Substitutions in a minibinder against a Bacteroidota DUF4160 domain-containing protein

Target, the DUF4160 domain-containing protein from Bacteroidota: MPVILRIKGFRFFFYSDEGFEPIHIHIEKAEKRGKIWLEPEYREDYLYGFTVGEVKDIRKIIDENIETLKSAWYEYFK

Starting binder: MSEREMARLFVRLQIRVVVRKAMARGASPEEQRRAVRESLANFDADFLRELFGPDTPRVIDQMTRQAIRDVRREQQ

Co-folded model of the target and the binder:
């Protein structure tokens, strides 16, 4: 699984066997784990262990990089 | 594509996005390069060094200059 972005200690990555699913991103920081759908719209599937402040940071990071995250998905699974 | 190659691609794609948006608002090439530096300053510095080595600023500047040429070509 490629870590494609590391910001503020968060690791953002794709699983290689999930290309058939709608676009989404996984997030890890230590034992904390998350999954967020990026299509058809931003939707938090789960965010285990993250603080309120960390969730706010994650939302901002995704918003600021959303076009690149989607482009990276298409390049990875094409 | 290896995991590091994918991470390097992500950075290249982000640079292009930042350049394209800066061009759309009329930014000069120098302003475009500054916008890229500001965008990537949010990334973990050790992560970028892992991807591009000790001369990361130079590599990023080279990628940025190439992105400026590429985006300019796309718009003609």
């Amino acid at each position: 699984m490629p870590v494609i972005l590391r910001i503020k200690g968060f690791r953002f990555f794709f699983y290689s066997d999930e290309g058939f699913e709608p676009i989404h991103i996984h997030i890890e920081k230590a034992e904390k784990r998350g999954k967020i759908w990026l299509e058809p719209e931003y939707r938090e599937d789960y965010l285990y262990g993250f603080t309120v402040g960390e969730v706010k940071d994650i939302r901002k990071i995704i918003d600021e990089n959303i076009e690149t995250l989607k482009s990276a998905w298409y390049e990875y699974f094409k | 594509m290896s995991e590091r190659e994918m991470a390097r691609l992500f950075v290249r794609l982000q640079i292009r996005v930042v350049v394209r948006k800066a061009m759309a608002r009329g930014a000069s090439p120098e302003e475009q390069r500054r916008a890229v530096r500001e965008s990537l300053a949010n990334f973990d510095a050790d992560f970028l060094r892992e991807l591009f080595g000790p001369d990361t600023p130079r590599v990023i500047d080279q990628m940025t200059r190439q992105a400026i040429r590429d985006v300019r070509r796309e718009q003609q």

All structures and binding outcomes here were computed, not measured.

1. In this model, changing binder asparagine 42 to glutamine appeared to improve binding. Asn42, in helix 2, had only grazed target Ile7 and Glu64, whereas Gln42 packed against target Ile7 and hydrogen-bonded to Asn65. The extra methylene probably gave the amide the reach it needed. This variant became the incumbent, the design on which further substitutions were made.

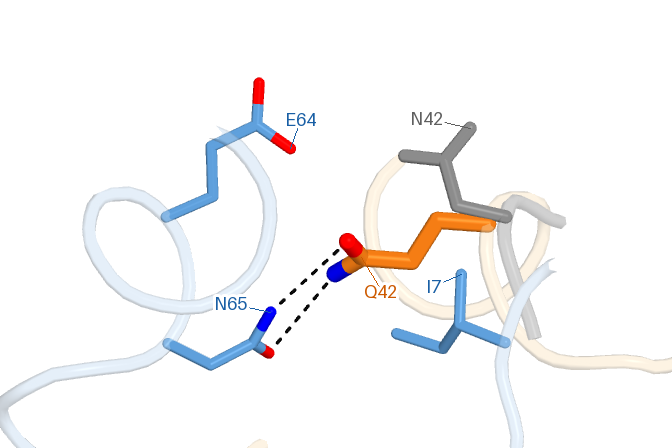
Binder asparagine 42 to glutamine, with the old side chain gray, the new one orange, and target Ile7, Glu64 and Asn65 blue. Dashes in these pictures mark polar contacts in a single prediction; the discussion ignores those that don't recur across predictions.

2. With methionine 6 to phenylalanine, alanine 7 to phenylalanine and phenylalanine 47 to tyrosine, predicted affinity sank below the incumbent's. Binder Phe7 gained packing on target Ile4, but Phe6 lost methionine's contacts with target Pro2 and Ile4, and Tyr47 lost target Ile4 and Leu5. Binder Asp44 also let go of target Arg6. The bulkier residues may have shifted the fit, though none could be blamed individually.

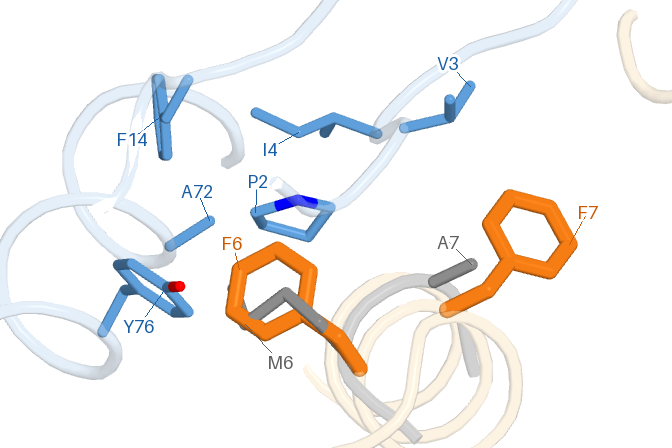
Binder methionine 6 and alanine 7, each to phenylalanine, near target Pro2, Ile4, Ala72 and Tyr76.

3. The computed call for glutamine 14 to glutamate, arginine 33 to leucine and phenylalanine 47 to tyrosine was a large loss. Binder Glu14 kept its contacts with target Thr68, and position 33 made no lasting contact either way. Tyr47 hydrogen-bonded to the target's Val3 backbone but again left Ile4 and Leu5, possibly a poor trade for nonpolar packing. Binder Asp44 lost contacts too, including its salt bridge to target Arg6.

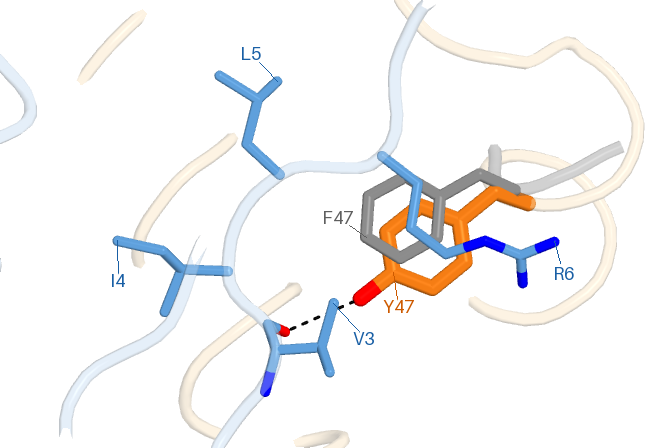
Binder phenylalanine 47 to tyrosine beside target Val3, Ile4, Leu5 and Arg6.

4. For leucine 9 to phenylalanine, glutamine 14 to leucine and arginine 69 to glutamate, the interface was predicted to bind worse. Binder Phe9 still lay against target Glu75, and binder position 69 stayed off the interface. Leu14 touched target Thr68 but could not hydrogen-bond to it. That may have contributed, as may the lost salt bridge between binder Asp44 and target Arg6.

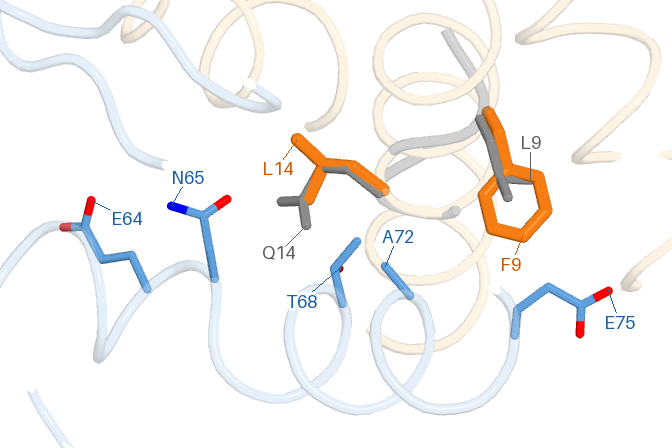
Binder glutamine 14 to leucine and leucine 9 to phenylalanine, with target Asn65, Thr68 and Glu75.

5. When glutamate 3 to aspartate, methionine 6 to glutamate and phenylalanine 10 to asparagine entered helix 1, modelled binding declined sharply. Binder Met6 and Phe10 had spanned the target from strand residues Ile4 and Leu5 to helix residues Thr68, Leu69, Ala72 and Tyr76. Their polar replacements lost most of that packing. New hydrogen bonds from Asp3 and Asn10 to the target backbone at Met1 and Val3 apparently could not compensate for uncovering a largely hydrophobic surface.

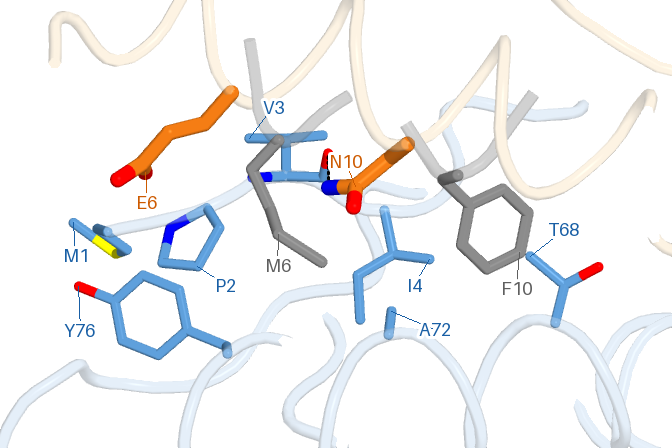
Binder phenylalanine 10 to asparagine and methionine 6 to glutamate, with target Pro2, Val3, Ile4 and Ala72.

6. In the model, aspartate 44 to glutamate, phenylalanine 47 to tryptophan and valine 59 to threonine appeared to strengthen binding, and all were carried forward. Binder loop residue Glu44 kept aspartate's contacts along target Arg6 to Gly9, including the backbone pairing and salt bridge with Arg6. Trp47, in helix 3, covered target Ile4, Leu5 and Arg6 as before, while position 59 had no stable target partner. The unchanged contacts did not explain the gain, although the larger indole may have buried more surface.

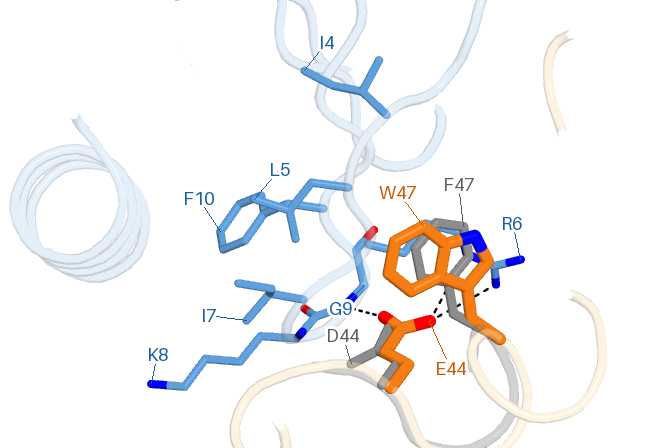
Binder aspartate 44 to glutamate and phenylalanine 47 to tryptophan along target Ile4 to Phe10.

7. With glutamine 42 to asparagine, glutamate 44 to aspartate and tryptophan 47 to tyrosine, expected affinity fell far below the incumbent's. Binder Asn42 lost the hydrogen bond to target Asn65, and Asp44 lost both the salt bridge to target Arg6 and the bond to Gly9. Tyr47 reached the target's Val3 backbone but left Ile4. Tyrosine had lost Ile4 each time, though always alongside other substitutions.

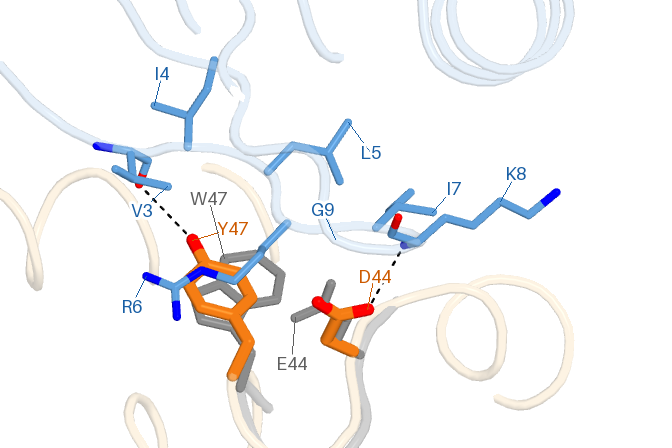
Binder glutamate 44 to aspartate and tryptophan 47 to tyrosine along target Val3 to Gly9.

8. The prediction for methionine 6 to leucine, glutamate 44 to aspartate and tryptophan 47 to phenylalanine was a loss. Binder positions 6 and 10 both came away from target Ala72, and Asp44 lacked the salt bridge to target Arg6. Phe47 kept tryptophan's partners. Each substitution was conservative, and this variant alone could not apportion the cost.

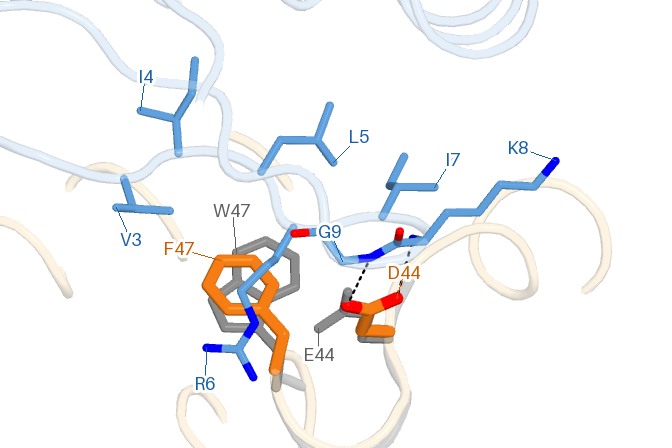
Binder glutamate 44 to aspartate and tryptophan 47 to phenylalanine along target Val3 to Gly9.

9. With methionine 6 to leucine alone, the modelled interface bound worse. Leu6 retained target Pro2, Ile4 and Tyr76 but again missed Ala72, and binder Glu44 lost its salt bridge to target Arg6. Hydrophobicity alone seemed insufficient here: methionine's flexible, unbranched chain probably fitted the site better than branched leucine or rigid phenylalanine.

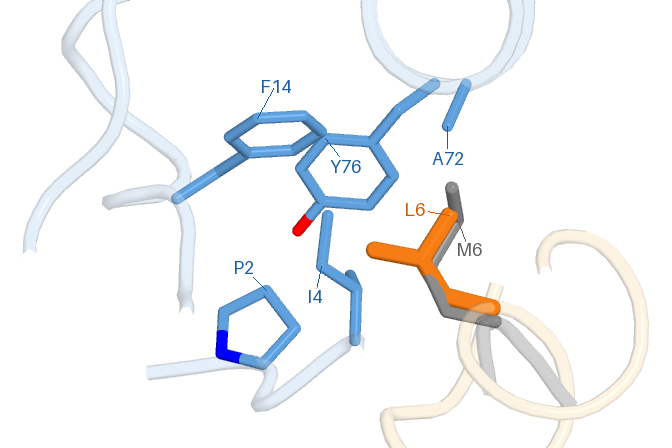
Binder methionine 6 to leucine among target Pro2, Ile4, Phe14, Ala72 and Tyr76.

10. When alanine 7 to leucine was introduced, predicted binding declined. Ala7 had only brushed target Val3 and Ile4, while Leu7 packed against both and Leu5. Binder Glu3 gained a salt bridge to target Arg6, but binder Glu44 lost its backbone hydrogen bond to that residue, among other shifts. The added bulk may have wedged the binder away from this backbone pairing.

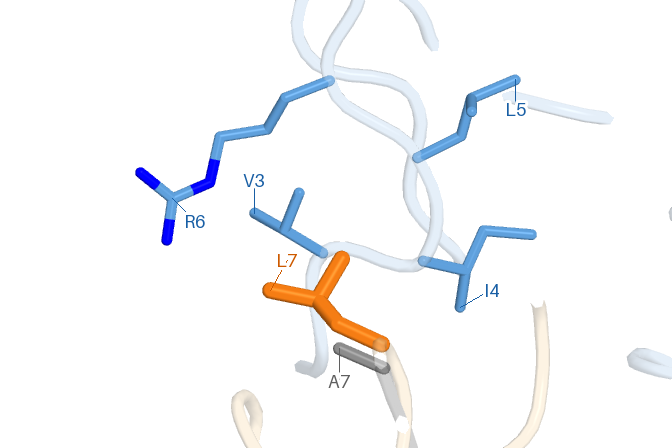
Binder alanine 7 to leucine beside target Val3, Ile4, Leu5 and Arg6.

11. In this model, valine 17 to alanine appeared to weaken binding. Val17, further along helix 1, had rested against target Glu67, whereas Ala17 merely skimmed target Thr68. Valine's methyl groups probably supplied useful packing against the aliphatic part of the glutamate.

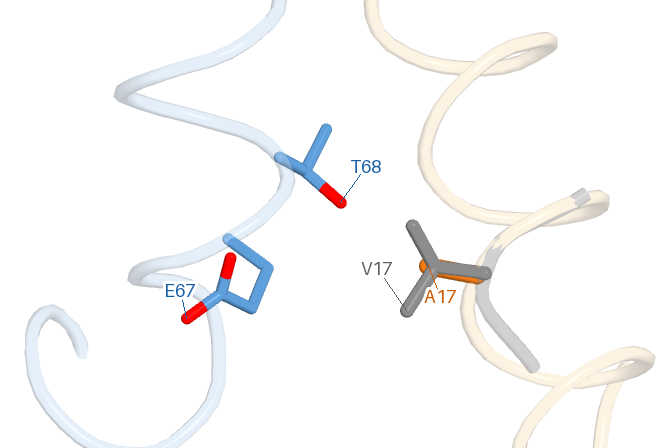
Binder valine 17 to alanine near target Glu67 and Thr68.

12. The glutamine 14 to glutamate variant's predicted affinity dropped below the incumbent's. Both residues packed against target Thr68 and hydrogen-bonded to it, so the contacts offered no explanation. Glutamate may have paid to bury its charge near target Glu64 and Glu67, and it lacks glutamine's side-chain hydrogen-bond donor.

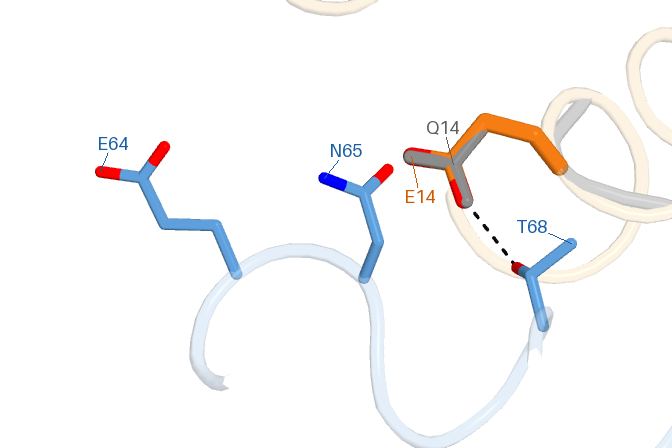
Binder glutamine 14 to glutamate with target Glu64, Asn65 and Thr68.

13. The computed binding call for leucine 13 to phenylalanine was a loss. The ring kept leucine's contacts with target Ser71 and Ala72 and added Thr68 and Glu75, but binder Phe10 lost target Ala72. Crowding between the helices was one possible reason that touching more residues did not help.

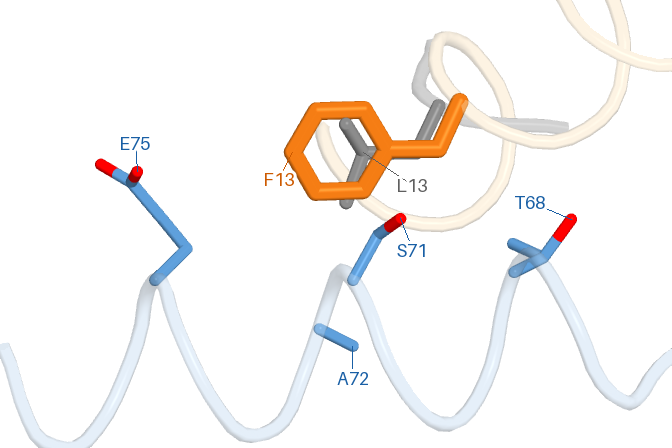
Binder leucine 13 to phenylalanine against target Thr68, Ser71, Ala72 and Glu75.

14. For glutamate 3 to methionine, alanine 7 to valine and phenylalanine 10 to isoleucine, the interface was predicted to bind far worse. The binder could not be placed reliably, so there were no new contacts to interpret. Removing the ring that bridged the target's strand and helix was a plausible cause, as was putting beta-branched residues into helix 1.

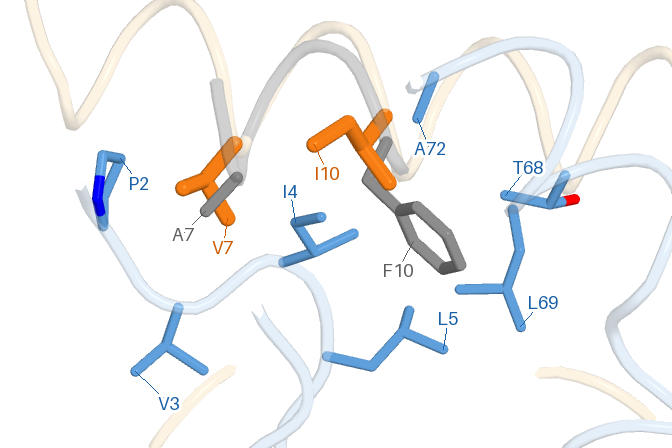
Binder phenylalanine 10 to isoleucine and alanine 7 to valine, with target Ile4, Leu5, Thr68 and Leu69.

15. When tryptophan 47 to phenylalanine was introduced alone, modelled binding declined. Either ring lay on target Ile4, Leu5 and Arg6, while binder Glu3 moved from target Val3 to Met1. This reversal suggested that tryptophan had contributed to the gain in variant 6, perhaps by covering the same strand more fully.

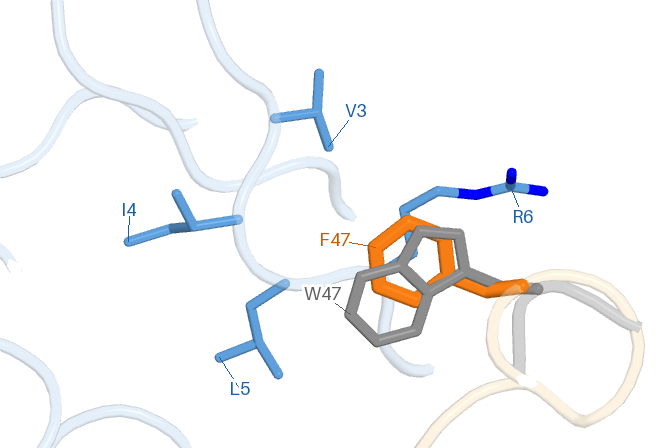
Binder tryptophan 47 to phenylalanine over target Val3, Ile4, Leu5 and Arg6.

16. In the model, phenylalanine 43 to methionine appeared to leave the binder better at binding, and it joined the incumbent. This loop position contacted target Leu5 and Ile7 before and after, and binder Gln42 actually lost its packing on Ile7. The contacts did not account for the gain, though a flexible chain may have settled there with less strain.

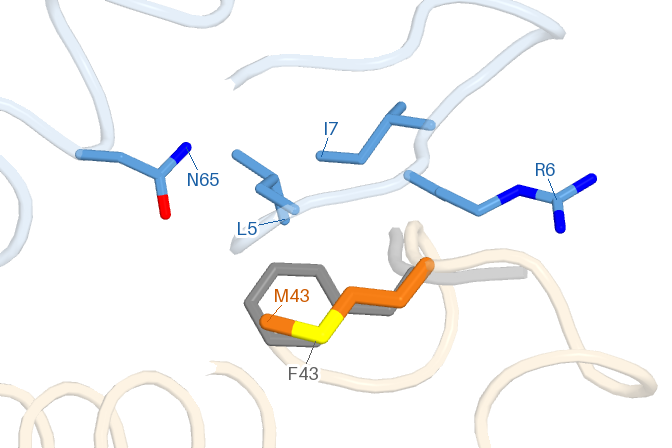
Binder phenylalanine 43 to methionine near target Leu5, Arg6, Ile7 and Asn65.

17. With alanine 7 to glycine, serine 39 to alanine and alanine 41 to glycine, predicted affinity rose above the incumbent's, and all were kept. Gly7 scarcely met target Ile4, and positions 39 and 41 in helix 2 made no persistent target contact. Binder Phe10 and Leu13 left target Ala72 for Asn65 and Thr68 respectively, and binder Gln14 gained a hydrogen bond to the target's Glu64 backbone. Helix 1 seemed to have reseated, but no single substitution could be credited.

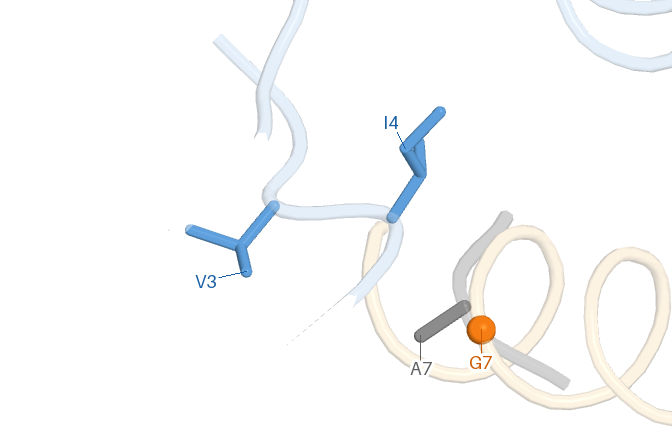
Binder alanine 7 to glycine beside target Val3 and Ile4.

Variant 17 was the best overall, with a confidently modelled interface and far better predicted binding than the start. It carried Gly7, Ala39, Gly41, Gln42, Met43, Glu44, Trp47 and Thr59.

Final binder: MSEREMGRLFVRLQIRVVVRKAMARGASPEEQRRAVREALGQMEADWLRELFGPDTPRTIDQMTRQAIRDVRREQQ

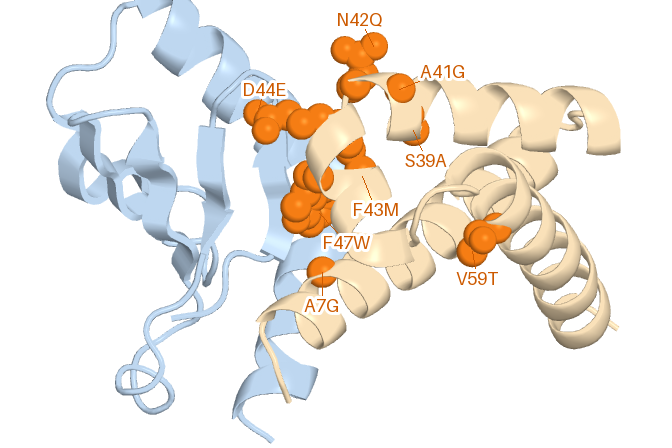
The whole final complex, with the target pale blue, the binder pale orange and side chains that differ from the start as orange spheres.

The predictions favored a hydrophobic center spanning the target's strand and helix: flexible Met6 against target Pro2, Ile4, Ala72 and Tyr76, and aromatic Phe10 against target Ile4, Leu5, Thr68 and Leu69. Along the target helix, they preferred the binder's aliphatic Leu13 and Val17, with a neutral amide at 14 bonding to target Glu64, Asn65 and Thr68. Binder Leu9 on target Glu75 and the salt bridge from binder Arg20 to target Glu67 were present at both start and finish, but were never tested alone.

Along the target strand, the predictions favored binder Gln42, Met43 and a broad Trp47, with Glu44 pairing backbone to backbone with target Arg6. The Glu44 salt bridge was absent from the final model, so it appeared dispensable. They disfavored extra bulk at binder positions 7 and 13, leucine at 6, a negative charge at 14 and smaller side chains at 17 and 47. Polar residues at 6 and 10, isoleucine at 10 and tyrosine at 47 also looked worth avoiding, although that evidence came only from combined substitutions.